# Designing a minibinder against Cupin, mutant by mutant

The target is Cupin, with this sequence: MTTWPPPTRPRARTPERHAEGVPAMALTHTPAGAVFSARPLAAALGEARSYTLVRDPGLQIFRLVLQAGQSLHSHQVPERMVIQCIEGRFVFETMGRQLAMAPGDFCHIAAGEPHAVHAQEAASALVMLFAPTPTPTPTENPT

The starting minibinder is: MSKAEKFFKLAEKFMEENGLQKLVINAEDEENLVFEFDVIRNGSMATLTAKKIGDEMVIFLEGKEIYREKLPQ

The two are predicted to dock like this:
């Protein structure tokens, strides 16, 4: 006899949830005009993982969560980037520098600038990626 | 372990074995076994999708299929 869960509607582990009669869909980000929060996760930080808040053409916002001892190895993105420390502390490595980030601190870097993040303690940050403003094609020059 | 969690862990194993550091989950559909991530690949961020197609896990990177394997029975 199978002991699998009852045939109730599935529940997502993230904010997305679908009711009866509608198939489960990919996790949706925060729609335009809706409020989302970047407040500290506090007691929930130790069990959290990084998650997307906004993922639209030209704009991506996510909460980065690193547990103690975790790092994002050096990498680059084609977007302009802003990072704000929300809670905990981490080192933002970029441009040959090791920048200590504490709650409330911001840093921004140019598109394509290599960077890494090193957390000695559990931390979270808000990361915002701004794709360059689309350059009009030669036949569609804005005036 | 649920079917969705087993599939997710199989996708994580693929990422680890191929030098892809998971950065963030962008989307998940546990019913149809579809998960989308941003990952760090060779120093750049890329979008990876793990999707069940038939009896296989199929991996797309930047929209292009790069791998598939049969799921455990």
């Amino acid at each position: 006899m199978t002991t699998w869960p009852p045939p109730t509607r599935p529940r997502a582990r993230t904010p997305e949830r679908h009711a009866e009669g509608v198939p489960a869909m990919a996790l949706t980000h925060t729609p335009a005009g809706a409020v989302f929060s970047a407040r500290p996760l506090a007691a929930a930080l130790g069990e959290a993982r990084s998650y997307t808040l906004v993922r639209d053409p030209g704009l991506q916002i996510f909460r980065l969560v690193l547990q103690a001892g975790q790092s994002l190895h050096s990498h680059q993105v084609p977007e302009r980037m802003v990072i704000q420390c929300i809670e905990g502390r981490f080192v933002f490595e970029t441009m040959g520098r090791q920048l200590a980030m504490a709650p409330g601190d911001f840093c921004h870097i140019a598109a394509g600038e290599p960077h890494a993040v090193h957390a000695q303690e559990a931390a979270s940050a808000l990361v915002m990626l701004f794709a360059p403003t689309p350059t009009p094609t030669p036949t569609e020059n804005p005036t | 372990m649920s079917k969705a969690e087993k599939f997710f862990k199989l996708a994580e194993k693929f990422m680890e074995e191929n030098g892809l550091q998971k950065l963030v989950i962008n989307a998940e559909d546990e019913e149809n076994l579809v998960f989308e991530f941003d990952v760090i690949r060779n120093g750049s961020m890329a979008t990876l999708t793990a999707k069940k197609i038939g009896d296989e896990m199929v991996i797309f990177l930047e929209g292009k299929e790069i791998y598939r394997e049969k799921l455990p029975q």

All structures here are computed, and each change in binding reflects a model's judgment of the interface, not a measurement.

## 1. E28M/E31D/I40P

Problem: What happens when the starting binder takes E28M/E31D/I40P, in strand 1, a loop and strand 2?

Solution: The mutant is predicted to be strongly deleterious, so the start remains the running best. Binder E28 and E31 only graze the target, while I40 rests against target H75. The mutant has no reliable placement, perhaps because proline disrupts strand 2, though that substitution is not tested alone.

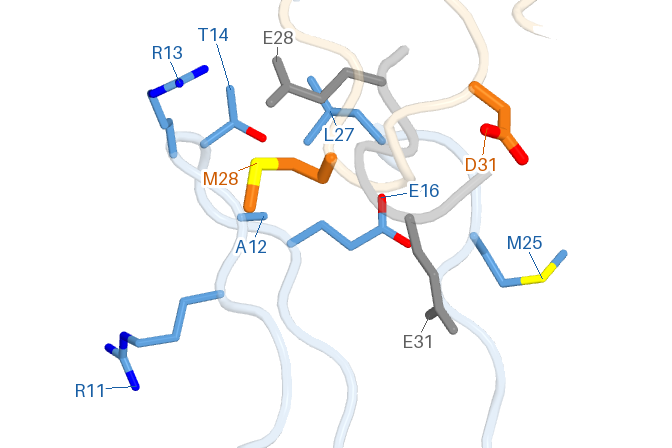
E28M/E31D overlaid on the earlier pose near target R13, M25 and L27, with old side chains gray, new ones orange and target residues blue. Here and below, any dashes link polar atoms that lie close in one sampled model; the text goes by what most predictions agree on, which may be fewer bonds.

## 2. E36N/D38P

Problem: How does E36N/D38P, in strand 2, fare?

Solution: The calculation strongly disfavors it. Both original acids form salt bridges with target R55, and D38 also hydrogen-bonds to target Q60. No dependable pose remains, plausibly because both charges vanish and proline lacks the backbone NH used in strand pairing.

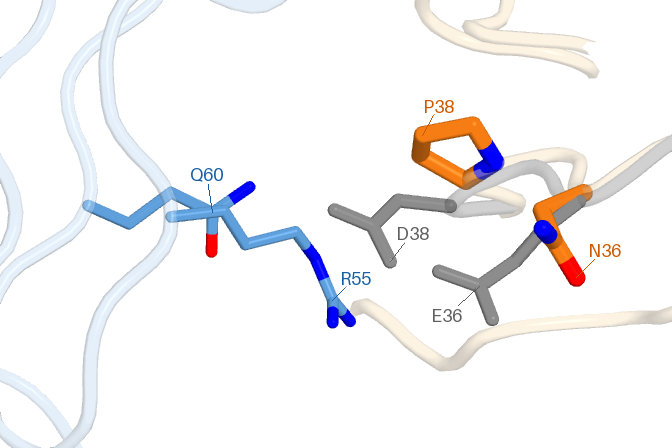
E36N/D38P overlaid on the earlier pose beside target R55 and Q60.

## 3. V24K/E36K/M45F

Problem: What does V24K/E36K/M45F do across strands 1, 2 and 3?

Solution: It is predicted to be roughly neutral and is not kept. Binder position 24 leaves target S50, Y51, T52 and F62 for a salt bridge with target E79 and contact with L129. Position 36 loses target R55, and position 45 moves from target V77 and L129 to L72 and H75. The binder docks differently, so new contacts may offset lost ones.

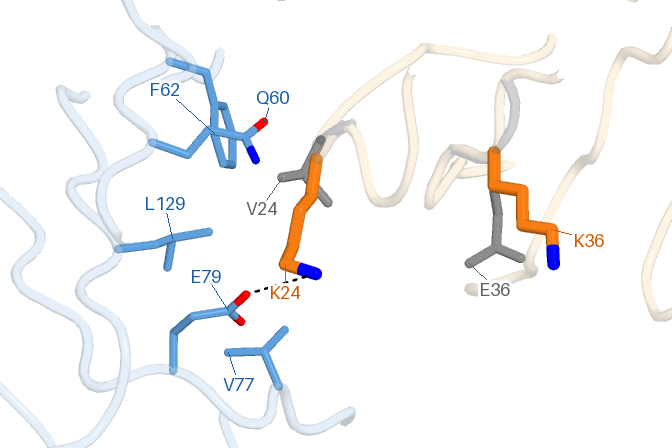
V24K/E36K near target F62, E79 and L129, with the old binder overlaid on the new pose.

## 4. S44K

Problem: Does S44K, in strand 3, change the prediction?

Solution: This mutant is about as good a predicted binder as the start, which stays. Although the pose shifts, serine and lysine alike only brush target H75 and Q76.

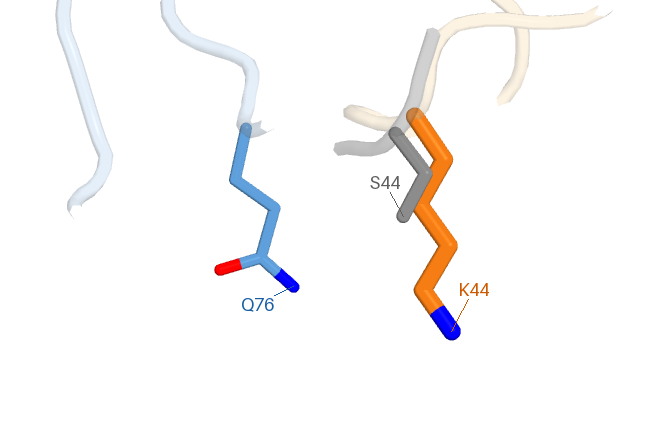
S44K beside target Q76.

## 5. A27G/D38N/Y67H

Problem: What follows from A27G/D38N/Y67H, in strands 1, 2 and 5?

Solution: It is predicted to stabilize the complex and becomes the running best. Glycine loosens the contact with target L27, binder N38 keeps the hydrogen bond to target Q60 but loses the R55 salt bridge, and position 67 stays off the interface. In the shifted pose, binder N26 gains a hydrogen bond to target Q60, and binder M45 a backbone bond with target Q76. These may explain the gain, but no single substitution can be credited.

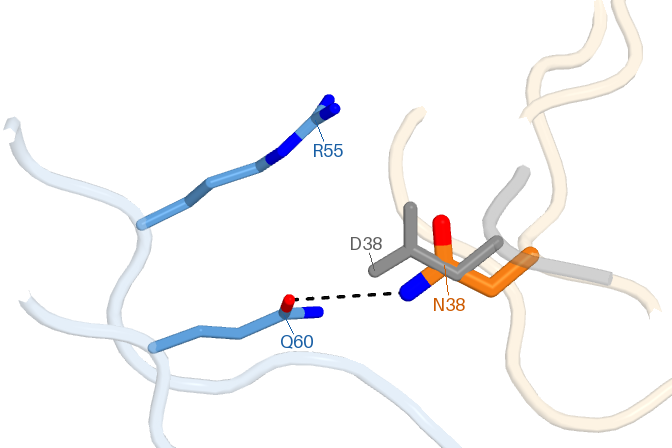
D38N beside target R55 and Q60.

## 6. E5D

Problem: What does shortening an acid in helix 1 with E5D do?

Solution: The result is a poorer predicted binder. Neither residue touches the target consistently, so contacts do not explain it. Aspartate's lower helix propensity might.

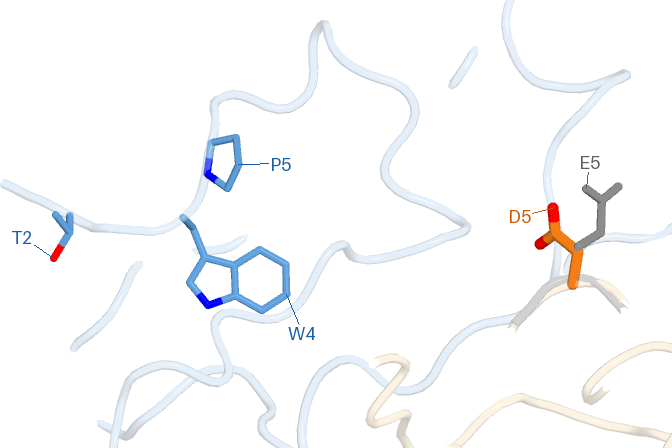
E5D near target T2, W4 and P5.

## 7. Q21S/E30N/S44G

Problem: How does Q21S/E30N/S44G, in strand 1, a loop and strand 3, compare?

Solution: It is predicted to be deleterious. Binder Q21 hydrogen-bonds to the backbone of target S71 and H73 and leans on L72, whereas serine scarcely reaches H73 in the shifted pose. Positions 30 and 44 make little or no contact either way, making the shortened side chain at 21 the likeliest cause.

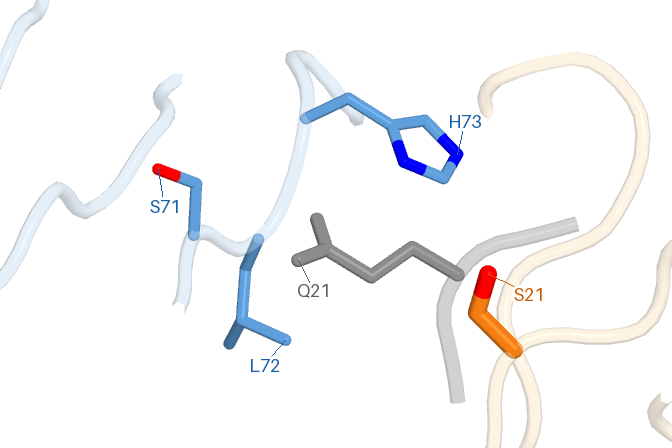
Q21S beside target S71, L72 and H73.

## 8. N26D

Problem: What happens when N26D turns an amide in strand 1 into an acid?

Solution: The calculation favors it, and it becomes the running best. Aspartate retains the hydrogen bonds to target T52 and Q60 and the backbone bond to H29, while forming a salt bridge with target R55. This charge pairing seems to outweigh the loss of binder E36's bridge to the same arginine and binder M45's backbone bond with target Q76.

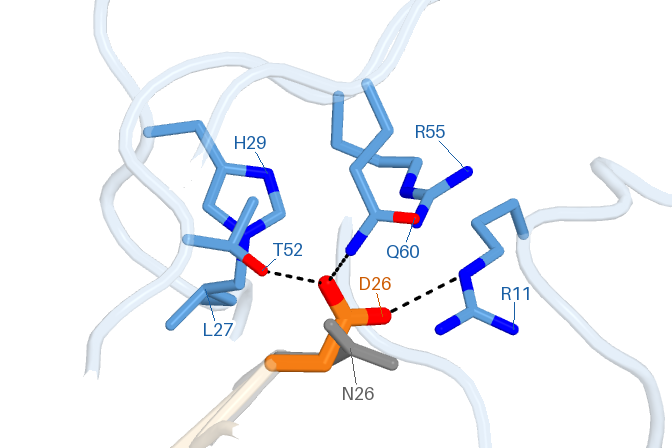
N26D among target H29, T52, R55 and Q60.

## 9. F8G

Problem: What is the effect of F8G in helix 1?

Solution: It is predicted to destabilize the complex. The phenylalanine ring lies against target R49, and glycine makes no lasting contact. Lost packing and a more flexible helix could both contribute.

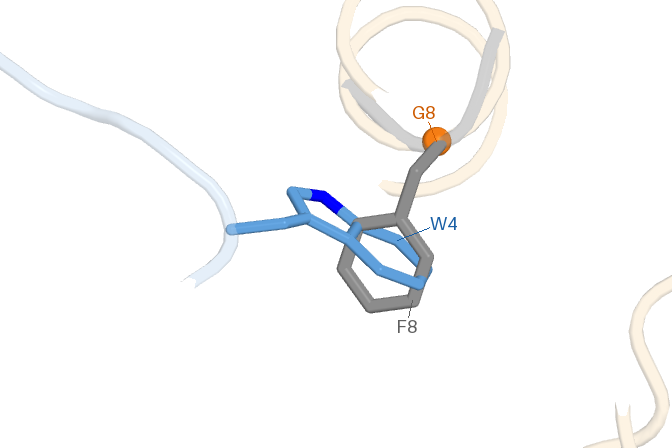
F8G near target W4, with the old binder overlaid on the new pose.

## 10. F8P/I25A

Problem: How does F8P/I25A, in helix 1 and strand 1, fare?

Solution: This is a far poorer predicted binder. Both original residues contact target R49, and I25 also touches target Y51 and pairs with the backbone of S50 and T52. The mutant cannot be placed with confidence. Proline may distort the helix while alanine removes nonpolar surface.

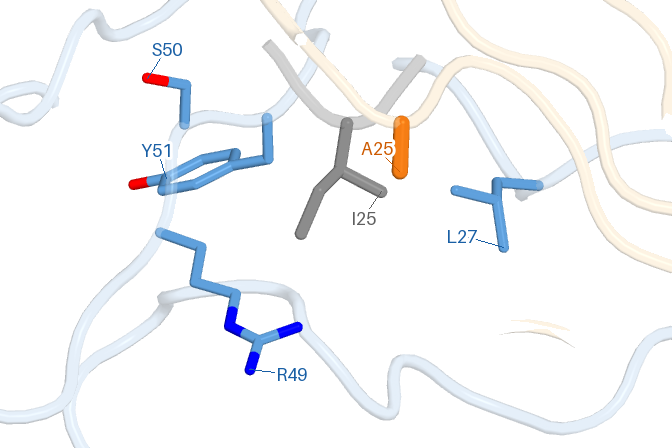
I25A near target R49, S50 and Y51.

## 11. K9I/Q21E

Problem: What comes of K9I/Q21E, also in helix 1 and strand 1?

Solution: The pair is strongly disfavored by the calculation. K9I removes a positive charge near target R49 and adds no contact. Binder E21 still bonds to target H73 but loses S71 and L72, and as the pose shifts, binder E28 loses its hydrogen bond to target Y51. Unlike glutamine, glutamate cannot donate hydrogen bonds to backbone carbonyls, which may outweigh any relief of repulsion.

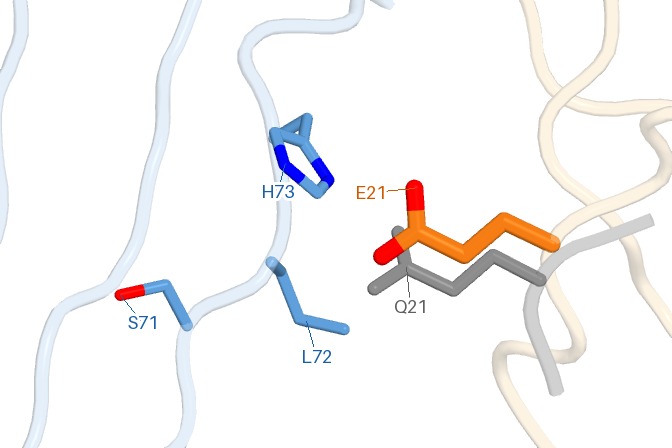
Q21E beside target S71, L72 and H73.

## 12. F8H/K51Y/G63N

Problem: What does F8H/K51Y/G63N, in helix 1, strand 3 and a loop, do?

Solution: It is predicted to be deleterious. Histidine still meets target R49, tyrosine gains contact with target V22, and position 63 stays clear. The pose shifts and brings binder K22 near target R49, a possible repulsion, but the contacts single out no substitution.

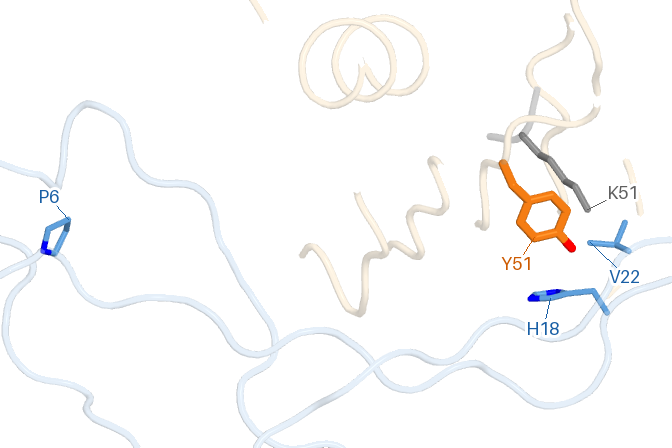
K51Y near target P6, H18 and V22.

## 13. F14Y

Problem: What does adding a hydroxyl with F14Y, in helix 1, do?

Solution: It is predicted to be about neutral and is not adopted. Neither ring engages the target, although the pose shifts and binder M45 regains its backbone bond with target Q76.

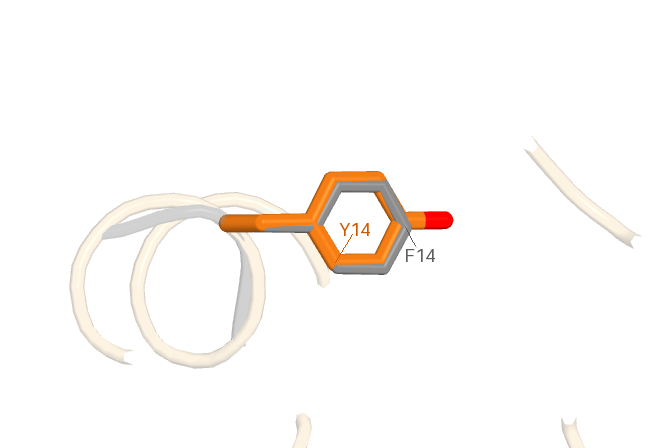
F14Y with the old binder overlaid on the new pose and no target residue near enough to draw.

## 14. I25D/D26R

Problem: How does strand 1 respond to I25D/D26R?

Solution: The pair is predicted to destabilize the complex greatly. Binder D25 keeps the backbone pairing and forms a salt bridge with target R49, but loses isoleucine's packing on target Y51. Binder R26 gives up the hydrogen bonds to target T52 and Q60 and puts positive charge beside R55. The pose shifts, and the new bridge apparently cannot compensate.

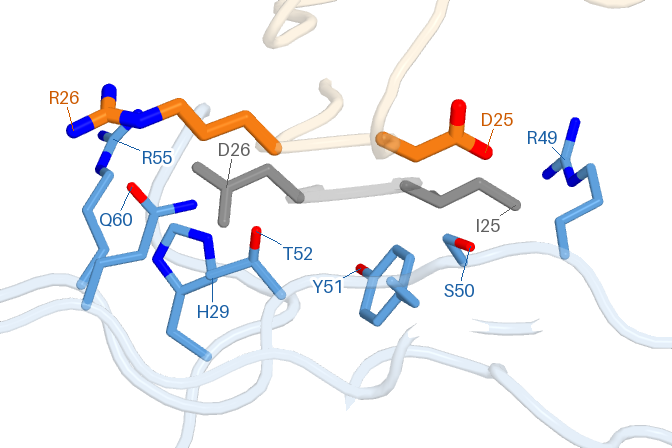
I25D/D26R among target R49, Y51, T52, R55 and Q60.

## 15. D26L

Problem: What happens when D26L makes this strand 1 position nonpolar?

Solution: The calculation disfavors it. Leucine keeps the backbone bond to target H29 and lies against R55 in a shifted pose, but forms neither the salt bridge nor the hydrogen bonds to target T52 and Q60. This polar site appears to prefer an acid.

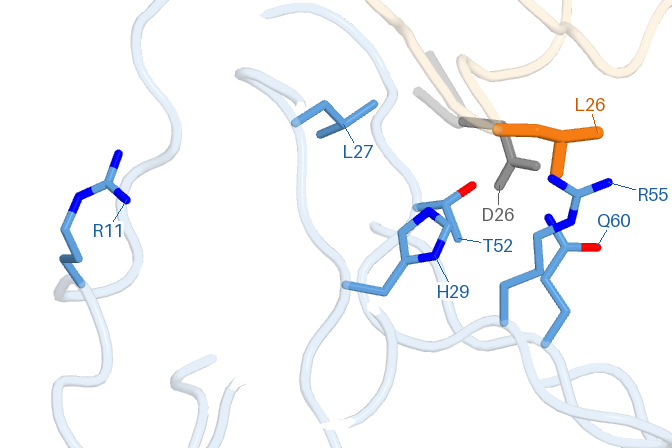
D26L among target H29, T52, R55 and Q60.

## 16. K22M/S44K

Problem: What follows from K22M/S44K, in strands 1 and 3?

Solution: It is predicted to be beneficial and becomes the running best. Methionine lightly touches target R49 as well as L72, and position 44 still skims target H75 and Q76. Binder E12 gains a salt bridge with target R49, while binder E28 loses target Y51. Since S44K alone is neutral in the starting design, removing positive charge near that arginine is a plausible cause, though K22M is not isolated.

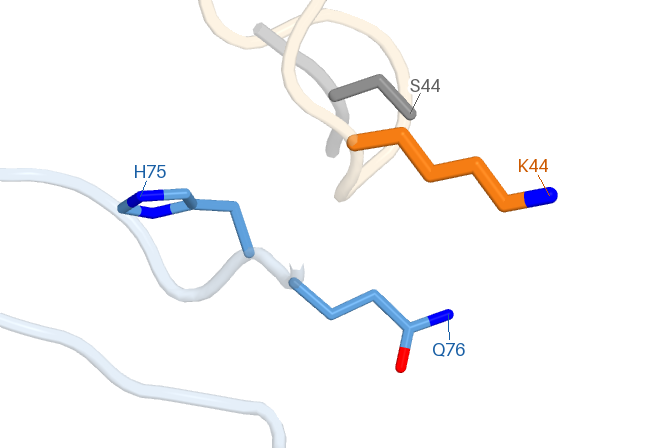
S44K beside target H75 and Q76.

## 17. I25D/D26R

Problem: How does I25D/D26R fare in strand 1 of the new running best?

Solution: Again it gives a far poorer predicted binder, now without a trustworthy pose. Losing isoleucine's packing on target R49 and Y51 and reversing the charge facing target R55 remain the likely reasons.

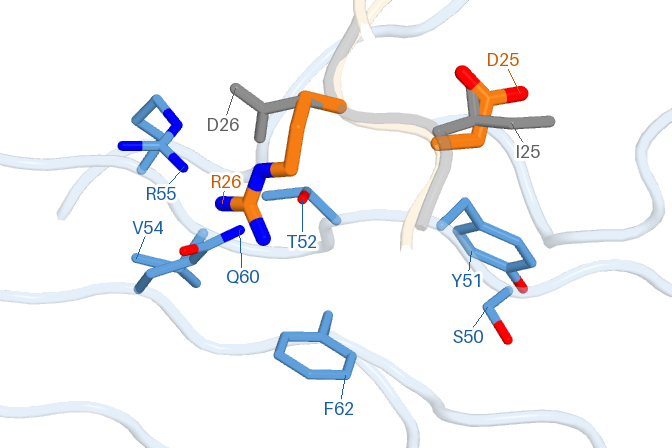
I25D/D26R overlaid on the earlier pose near target Y51, T52, R55 and Q60.

## 18. F8W/E12K/I40A

Problem: What is the effect of F8W/E12K/I40A, in helix 1 and strand 2?

Solution: It is predicted to be strongly deleterious. Tryptophan still contacts target R49 and alanine still contacts target H75, but lysine loses the salt bridge to target R49. Bonds from binder Q21 to target S71 and from binder E28 to target A26 also disappear. The charge reversal is a suspect, though either size change could contribute.

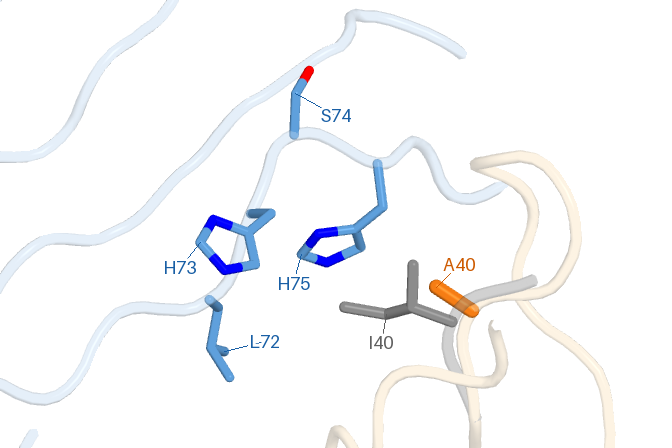
I40A near target L72 and H75.

## 19. D29I

Problem: What does D29I do in strand 1?

Solution: The calculation strongly disfavors it. Isoleucine keeps aspartate's contact with target M25 and adds A24, while binder Q21 stops packing against target H73. These modest changes do not explain so large a drop.

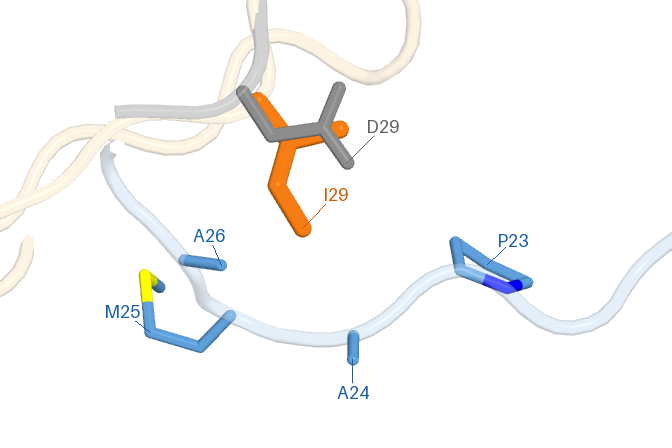
D29I beside target A24 and M25.

## What this target wants

The overall best is mutant 16, which carries K22M/N26D/A27G/D38N/S44K/Y67H. It is a far better predicted binder than the start, with a confidently modelled interface.

Its sequence is: MSKAEKFFKLAEKFMEENGLQMLVIDGEDEENLVFEFNVIRNGKMATLTAKKIGDEMVIFLEGKEIHREKLPQ

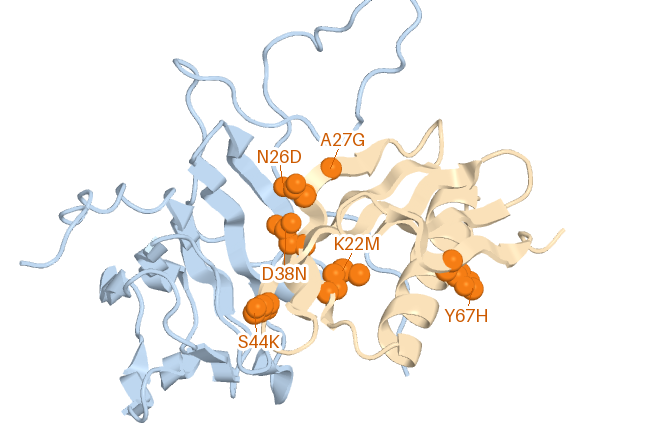
The final complex, with the target pale blue, the binder pale orange and side chains that differ from the start as orange spheres.

The predictions favor an interface built on binder strand 1. There, I25 pairs with the backbone of target S50 and T52, and the nonpolar side chains at binder positions 23 to 25 cover target Y51, F62 and L72. At position 26, aspartate is preferred to asparagine or leucine, probably because it pairs with target R55 while hydrogen-bonding to T52 and Q60. Glutamine at 21 suits the backbone of target S71 and H73, and aspartate at 29 is favored over isoleucine for unclear reasons.

Around that strand, the favored design meets target R49 with phenylalanine at binder position 8, an acid at 12 and an uncharged residue at 22. Binder N38 hydrogen-bonds to target Q60, nonpolar binder I40 and M45 rest on target H75 and V77, and the backbones of binder G43 and M45 hold target Q76.

The predictions argue against positive charge facing target R49 or R55, proline within the helix or strands, and trimming side chains that reach the target, although much of that evidence comes from combined substitutions.